Q: The target is a carbonic anhydrase from Actinomycetes: MHHLIEHARTFSEKIADQREEFARLAQGQQPQALFISCSDSRVIPSMFTGARPGDLFELRTAGNIVPPYQGQTACGVAGSLEFAVHALQVPDIILCGHSHCGAVQGLLREQNVQTMPLVRRWLAKAGHRTRPDEPWQTQGLGEDTAAATQRHVLTQLEHLRSYPFIARRLESGRLRLHGWYYTVETGEVLFAVPGARAFRPL

The starting nanobody, numbered sequentially along its chain, is: ELQLVESGGGLVQAGGSLTVSCAASGRTISTYALGWSRQAPGKERELVAVILVDGGTFYADTVKGRFTISRDNAKNTLYLQMNSLKPEDTAMYYCAAAEGLLSFFSYWGQGTQVTVSG

Here is the predicted structure of the unmutated complex.
Amino acid sequence: MHHLIEHARTFSEKIADQREEFARLAQGQQPQALFISCSDSRVIPSMFTGARPGDLFELRTAGNIVPPYQGQTACGVAGSLEFAVHALQVPDIILCGHSHCGAVQGLLREQNVQTMPLVRRWLAKAGHRTRPDEPWQTQGLGEDTAAATQRHVLTQLEHLRSYPFIARRLESGRLRLHGWYYTVETGEVLFAVPGARAFRPL
Amino acid sequence: ELQLVESGGGLVQAGGSLTVSCAASGRTISTYALGWSRQAPGKERELVAVILVDGGTFYADTVKGRFTISRDNAKNTLYLQMNSLKPEDTAMYYCAAAEGLLSFFSYWGQGTQVTVSG
């Protein structure tokens, strides 16, 4: 905790040579993309994209889960999507999974999450469980964590398309979707190949 | 707007070869990932092959080693060379395009019928 406090205490001094750039942030934001990623501490989107303040509107959830659209039911994810797409009019959405994802491991192995009822309910929103009233089982993920995480990214992209305000902008060409997979141990970023259900390096 | 028109489909005997083409118009294809999908009667549409902007290719397991996808950016045309054709390859073949590194095809052609007899 001490190092975080000390760096935060002196951050204003550390950016003194960038003061004009930071001062302009008070005038608003026009992010280049909505970046959706896991809350995992090893995933830092601005670091591996080189994004500066104002470049990314970030949405971080356990397991980079985007629930399917549920009409007028409000939640923090749905509100963040609406604000990024409607108010900020971001041109791109990046949905990024990562290697060694604890949420995906929980989807594959109930034992990892059986004592965390809120996590279990959240994982149910990922769209991989066959029935909520049956034994903990996932559908279509396989057993390998890396492959399961990549398939999970594709499912969350389909959930994004279920939002009417996203679907309309995709159809008009004003919005684009990207599926990424970040390897925490190497820094490599893969992208989802259209139609192939496979990923390759950028 | 990017428009895609397939051609070259027809009737061919099992073991034969056929090339289908996709002519693009309205925009150049040089910045697009391109692909072929097919739909047999009573079946869902399935991916056949993809070729990326940098030339990287992906094939469905059912066609790997028999089919070759290629692109000619100067002619604004995508090709699928189909060798060692089987009756199971009988389908409507669709050309598709995705801009840049997008994860979904956004443009589709009308399709060309390939029928493999014998």

A: All the structures and binding changes discussed here come from computational prediction, and none is a laboratory measurement.

Q: The first mutant is F105L, in the binder's CDR3. What does the phenylalanine touch, and how does leucine fare?

A: The starting design cannot be placed reliably on the target, so its contacts are unknown. F105L is a poorer predicted binder, and the starting design remains the parent. The mutant's placement is uncertain too, so no contact explains the cost of losing the aromatic ring.

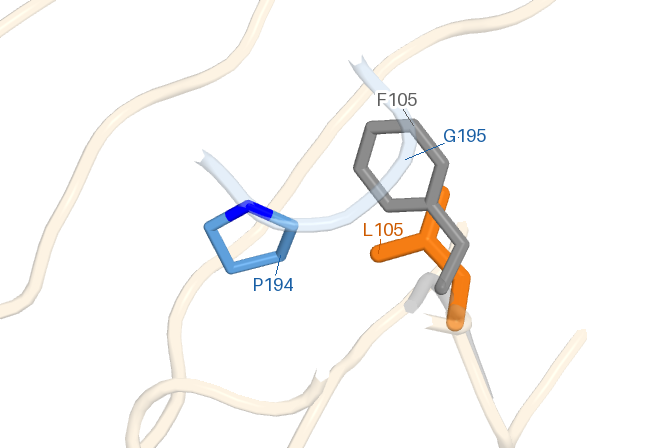
Binder replacement F105L with target P194 and G195, showing the old side chain in gray, the new one in orange and target residues in blue. Each close-up shows one of several predicted models, with close polar atoms joined by dashes; a bond that most other predictions lack is treated as absent in the text.

Q: What about D54R, which reverses a charge in CDR2?

A: The aspartate has no known partner in this parent. Predicted binding is essentially unchanged, and the replacement is not kept. The arginine only grazes target L202, probably too lightly to matter.

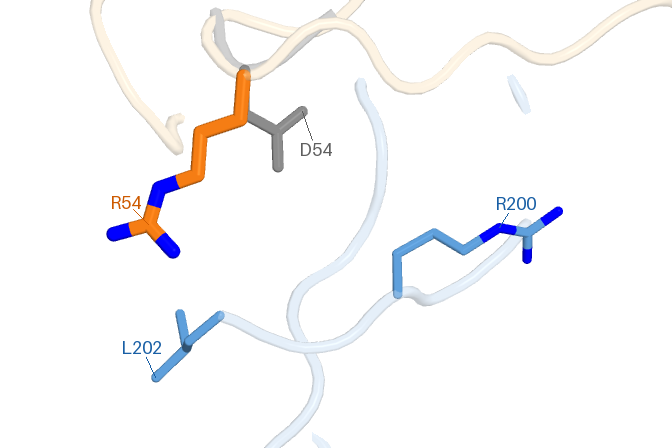
Binder replacement D54R with target R200 and L202.

Q: How does F105P compare with the parent?

A: With the phenylalanine's contacts still undefined, proline comes out behind in the prediction and is dropped. It removes the aromatic ring and restricts the backbone, but without a dependable complex neither effect can be singled out.

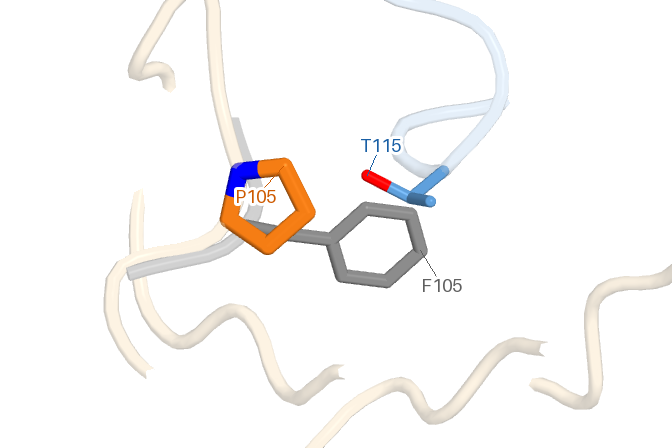
Binder replacement F105P with target T115, the parent laid onto the mutant's pose.

Q: And F104D, one position earlier in CDR3?

A: This phenylalanine's partners are also unresolved. Predicted affinity decreases, so the parent stands. The mutant has no trustworthy placement, though in general a charged aspartate is costly to bury where a nonpolar ring would sit.

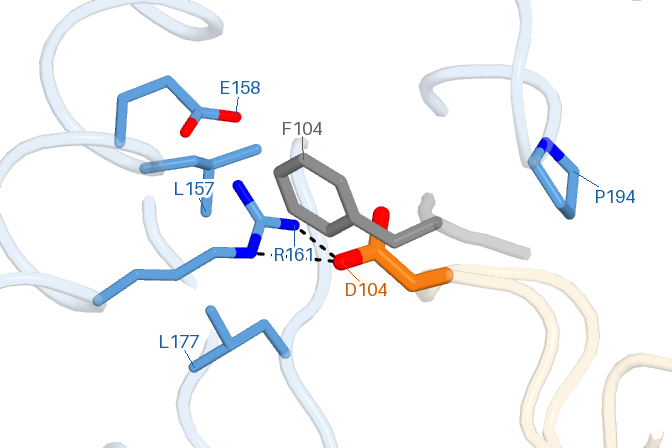
Binder replacement F104D with target L157, E158, R161, L177 and P194.

Q: F58V puts a smaller hydrophobic residue in CDR2. What follows?

A: No contacts can be assigned to the original ring. The two designs come out about level in the prediction, and phenylalanine stays. The valine's surroundings are equally uncertain, so this says little about what the position needs.

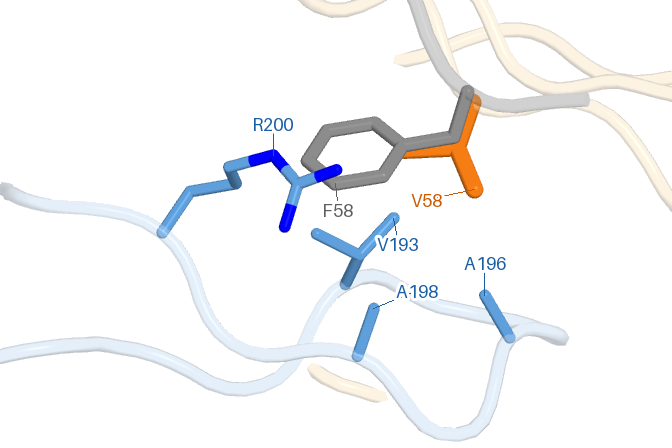
Binder replacement F58V with target V193, A196, A198 and R200.

Q: What does L52D do in the same loop?

A: Where the leucine meets the target is unclear in this parent. Predicted binding is reduced, and the mutant is set aside. Losing a nonpolar side chain may be responsible, but the modelled complex is too uncertain to show that.

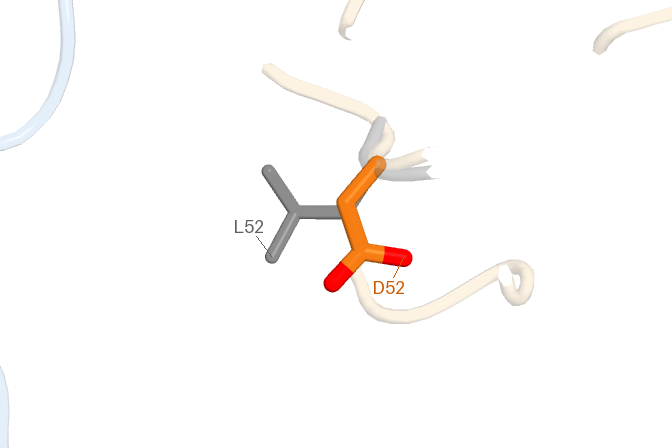
Binder replacement L52D, the parent laid onto the mutant's pose, with no target residue near enough to draw.

Q: How about an acidic residue in CDR3, with F105E?

A: Again there are no established contacts for the ring. Predicted binding is weaker, so F105 is retained. Glutamate yields no reliable placement either. Since leucine, proline and glutamate differ so much, their shared loss of phenylalanine is the simplest explanation.

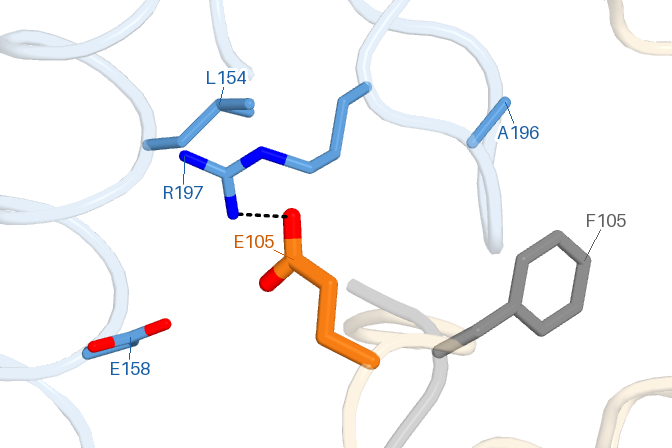
Binder replacement F105E with target L154, E158, A196 and R197, the parent laid onto the mutant's pose.

Q: What happens with S103D, also in CDR3?

A: The serine's partners cannot be read from the starting design. The mutant is a poorer predicted binder and is discarded. The position may not accept extra bulk or charge, although the mutant offers no dependable contacts to confirm it.

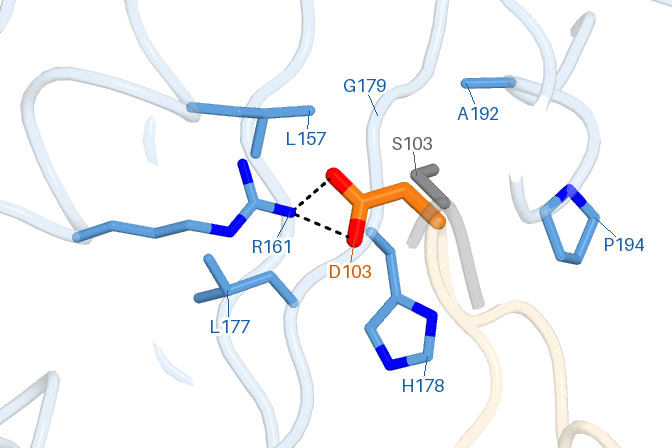
Binder replacement S103D with target residues including L177, H178, G179 and A192.

Q: S106N exchanges one polar CDR3 residue for another. How does it do?

A: This serine likewise has no assignable contacts. Predicted binding is improved, and the S106N mutant becomes the parent. The asparagine makes no consistent contact with the target, so direct interactions do not explain the gain. It might influence the loop's shape.

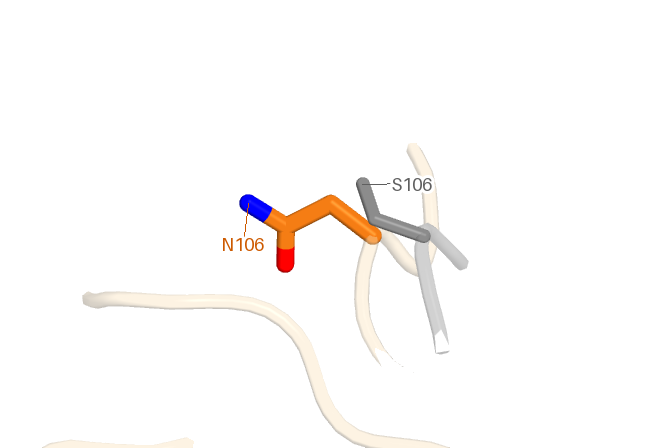
Binder replacement S106N, with no target residue near enough to draw.

Q: On that parent, what is the effect of F104I?

A: Here binder F104 rests against target L157, R161 and L177. With isoleucine, predicted affinity increases, and F104I is carried forward alongside S106N. The new side chain keeps target R161 and L177 but loses L157. A compact, branched hydrophobe may fit better against the leucine and the nonpolar stretch of the arginine. A preference for nonpolar residues would also fit the earlier result with aspartate.

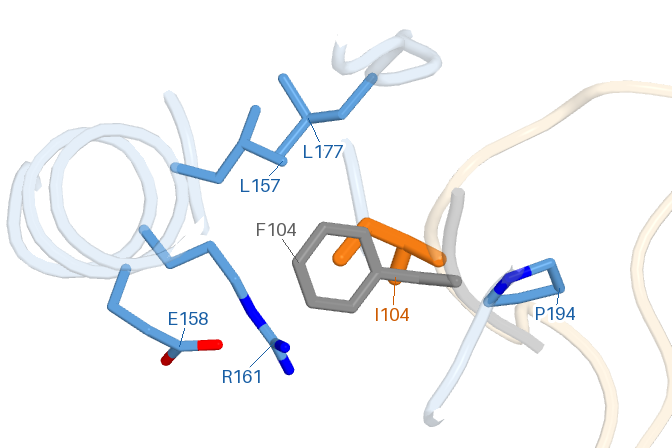
Binder replacement F104I with target L157, E158, R161, L177 and P194.

Q: What about F105M beside it?

A: In the current parent, F105 lies against P194 and G195 in a target loop. Predicted binding is far weaker with methionine, which is not adopted. The binder can no longer be positioned with confidence. A flat ring can stack on proline and the exposed backbone of glycine, and a flexible chain probably imitates that poorly.

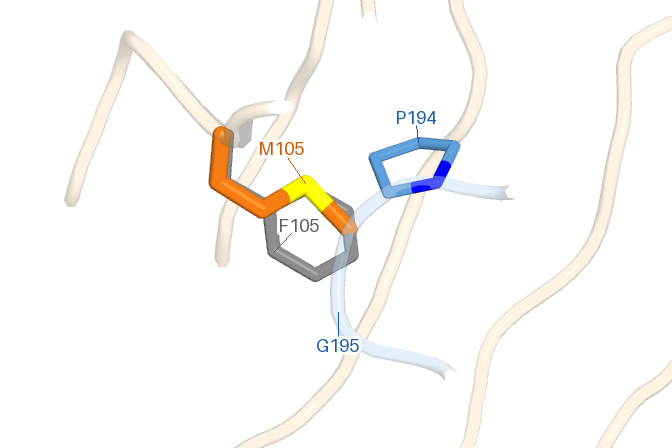
Binder replacement F105M with target P194 and G195.

Q: And F105A?

A: This removes the same ring from target P194 and G195. The mutant comes out far behind in the prediction, leaving the parent in place. It too lacks a settled placement. Together with leucine and methionine, alanine suggests that being hydrophobic is insufficient here, and that the ring's size and shape matter.

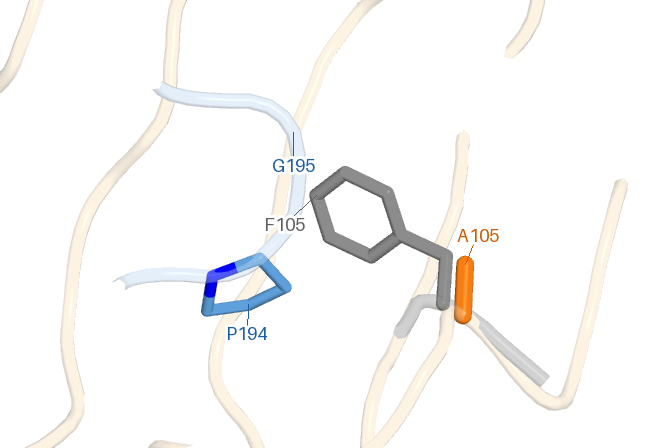
Binder replacement F105A with target P194 and G195, the mutant laid onto the parent's pose.

Q: L102S makes a CDR3 residue smaller and polar. What is the result?

A: The leucine sits against R176 and H178 on a target strand. The mutant is a far better predicted binder and becomes the parent, adding L102S to F104I and S106N. Serine keeps the contact with target R176 and gives up H178, while new interactions appear elsewhere. Binder E99 now lies against target R176, and binder N106 forms hydrogen bonds to the backbone of target L170 and L175. Removing the bulky leucine plausibly lets CDR3 settle more closely, so the benefit may come through its neighbours.

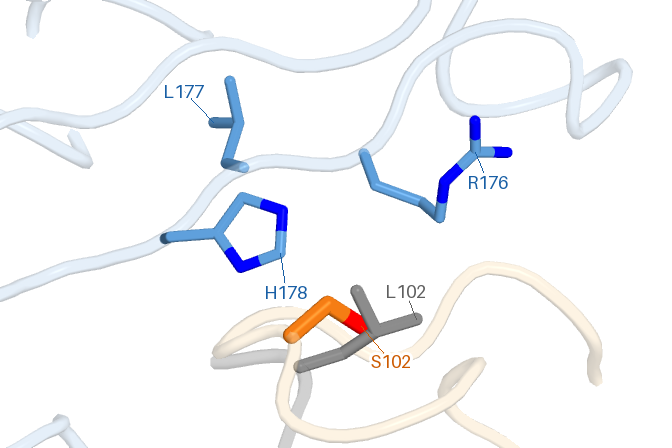
Binder replacement L102S with target R176, L177 and H178.

Q: How does E99P, near the start of CDR3, compare?

A: The glutamate lies along target R176 and forms a salt bridge with it. Predicted binding is about the same with proline, so E99 stays. Proline still touches the arginine but cannot pair with its charge. The salt bridge may contribute little, or a stiffer loop may offset its loss.

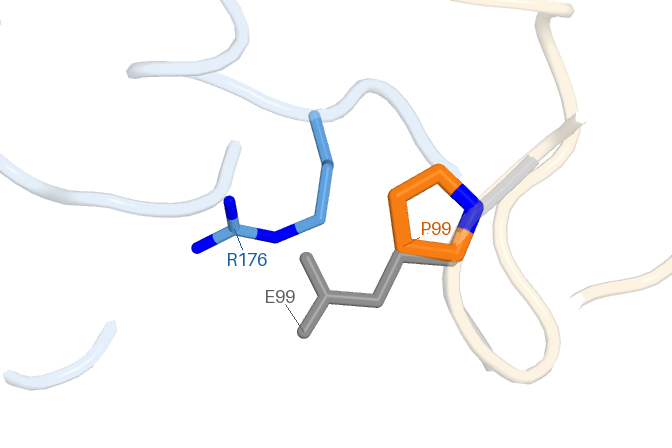
Binder replacement E99P with target R176.

Q: What about V53T in CDR2?

A: The valine has no persistent contact with the target. Predicted affinity hardly moves, and the parent is retained. Threonine is similar in shape and does not engage the target either, which probably explains the indifference.

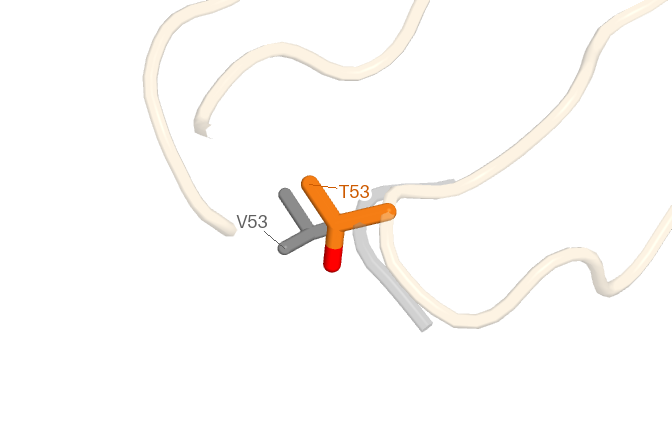
Binder replacement V53T, with no target residue near enough to draw.

Q: And L101F, which places a ring in CDR3?

A: The leucine nestles against target F191 and L202. Predicted binding is effectively unchanged, and leucine is kept. Phenylalanine touches target F191 but loses L202, so any benefit of pairing two rings may be cancelled by the lost contact.

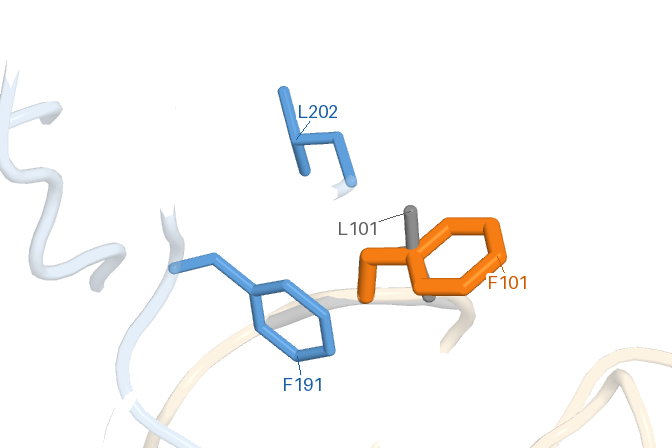
Binder replacement L101F with target F191 and L202.

Q: Which design comes out best overall?

A: The one carrying L102S, F104I and S106N. It is a far better predicted binder than the start, and its interface is modelled with confidence. Its sequence is: ELQLVESGGGLVQAGGSLTVSCAASGRTISTYALGWSRQAPGKERELVAVILVDGGTFYADTVKGRFTISRDNAKNTLYLQMNSLKPEDTAMYYCAAAEGLSSIFNYWGQGTQVTVSG

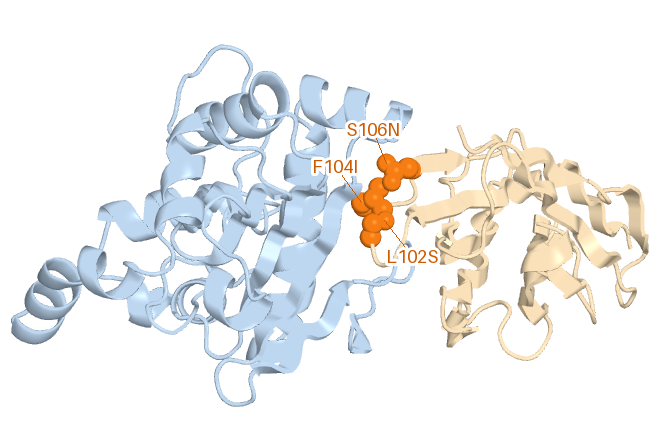
The whole final complex, with the target in pale blue, the binder in pale orange and side chains that differ from the start as orange spheres.

Q: What does this target want from a binder?

A: The predictions favor a CDR3 that fits closely along the target strand from R176 to G179. In the final model, binder S103 pairs backbone to backbone with target L177, touches H178 and A192, and hydrogen bonds to the backbone of G179 and A192. That snug setting may be why serine is preferred to aspartate. Around it, the favored binder residues are a small serine at 102, a branched hydrophobe at 104 against target R161 and L177, phenylalanine at 105 on target P194, and an asparagine at 106 that can reach the target backbone.

A mostly nonpolar surface extends the modelled interface. Binder V50, L52 and F58 gather on target V193, framework L47 meets target G195 and A196, and binder L101 covers target F191 and L202. Binder D54 and E99 form salt bridges with target R200 and R176, respectively. Neither looks essential, although the evidence for D54 comes only from the uncertain starting design.

The predictions argue against aspartate at binder positions 52, 103 and 104, and against a bulky leucine at 102. Most consistently, they favor keeping the ring at 105, where every replacement tried, none of them aromatic, reduces predicted binding.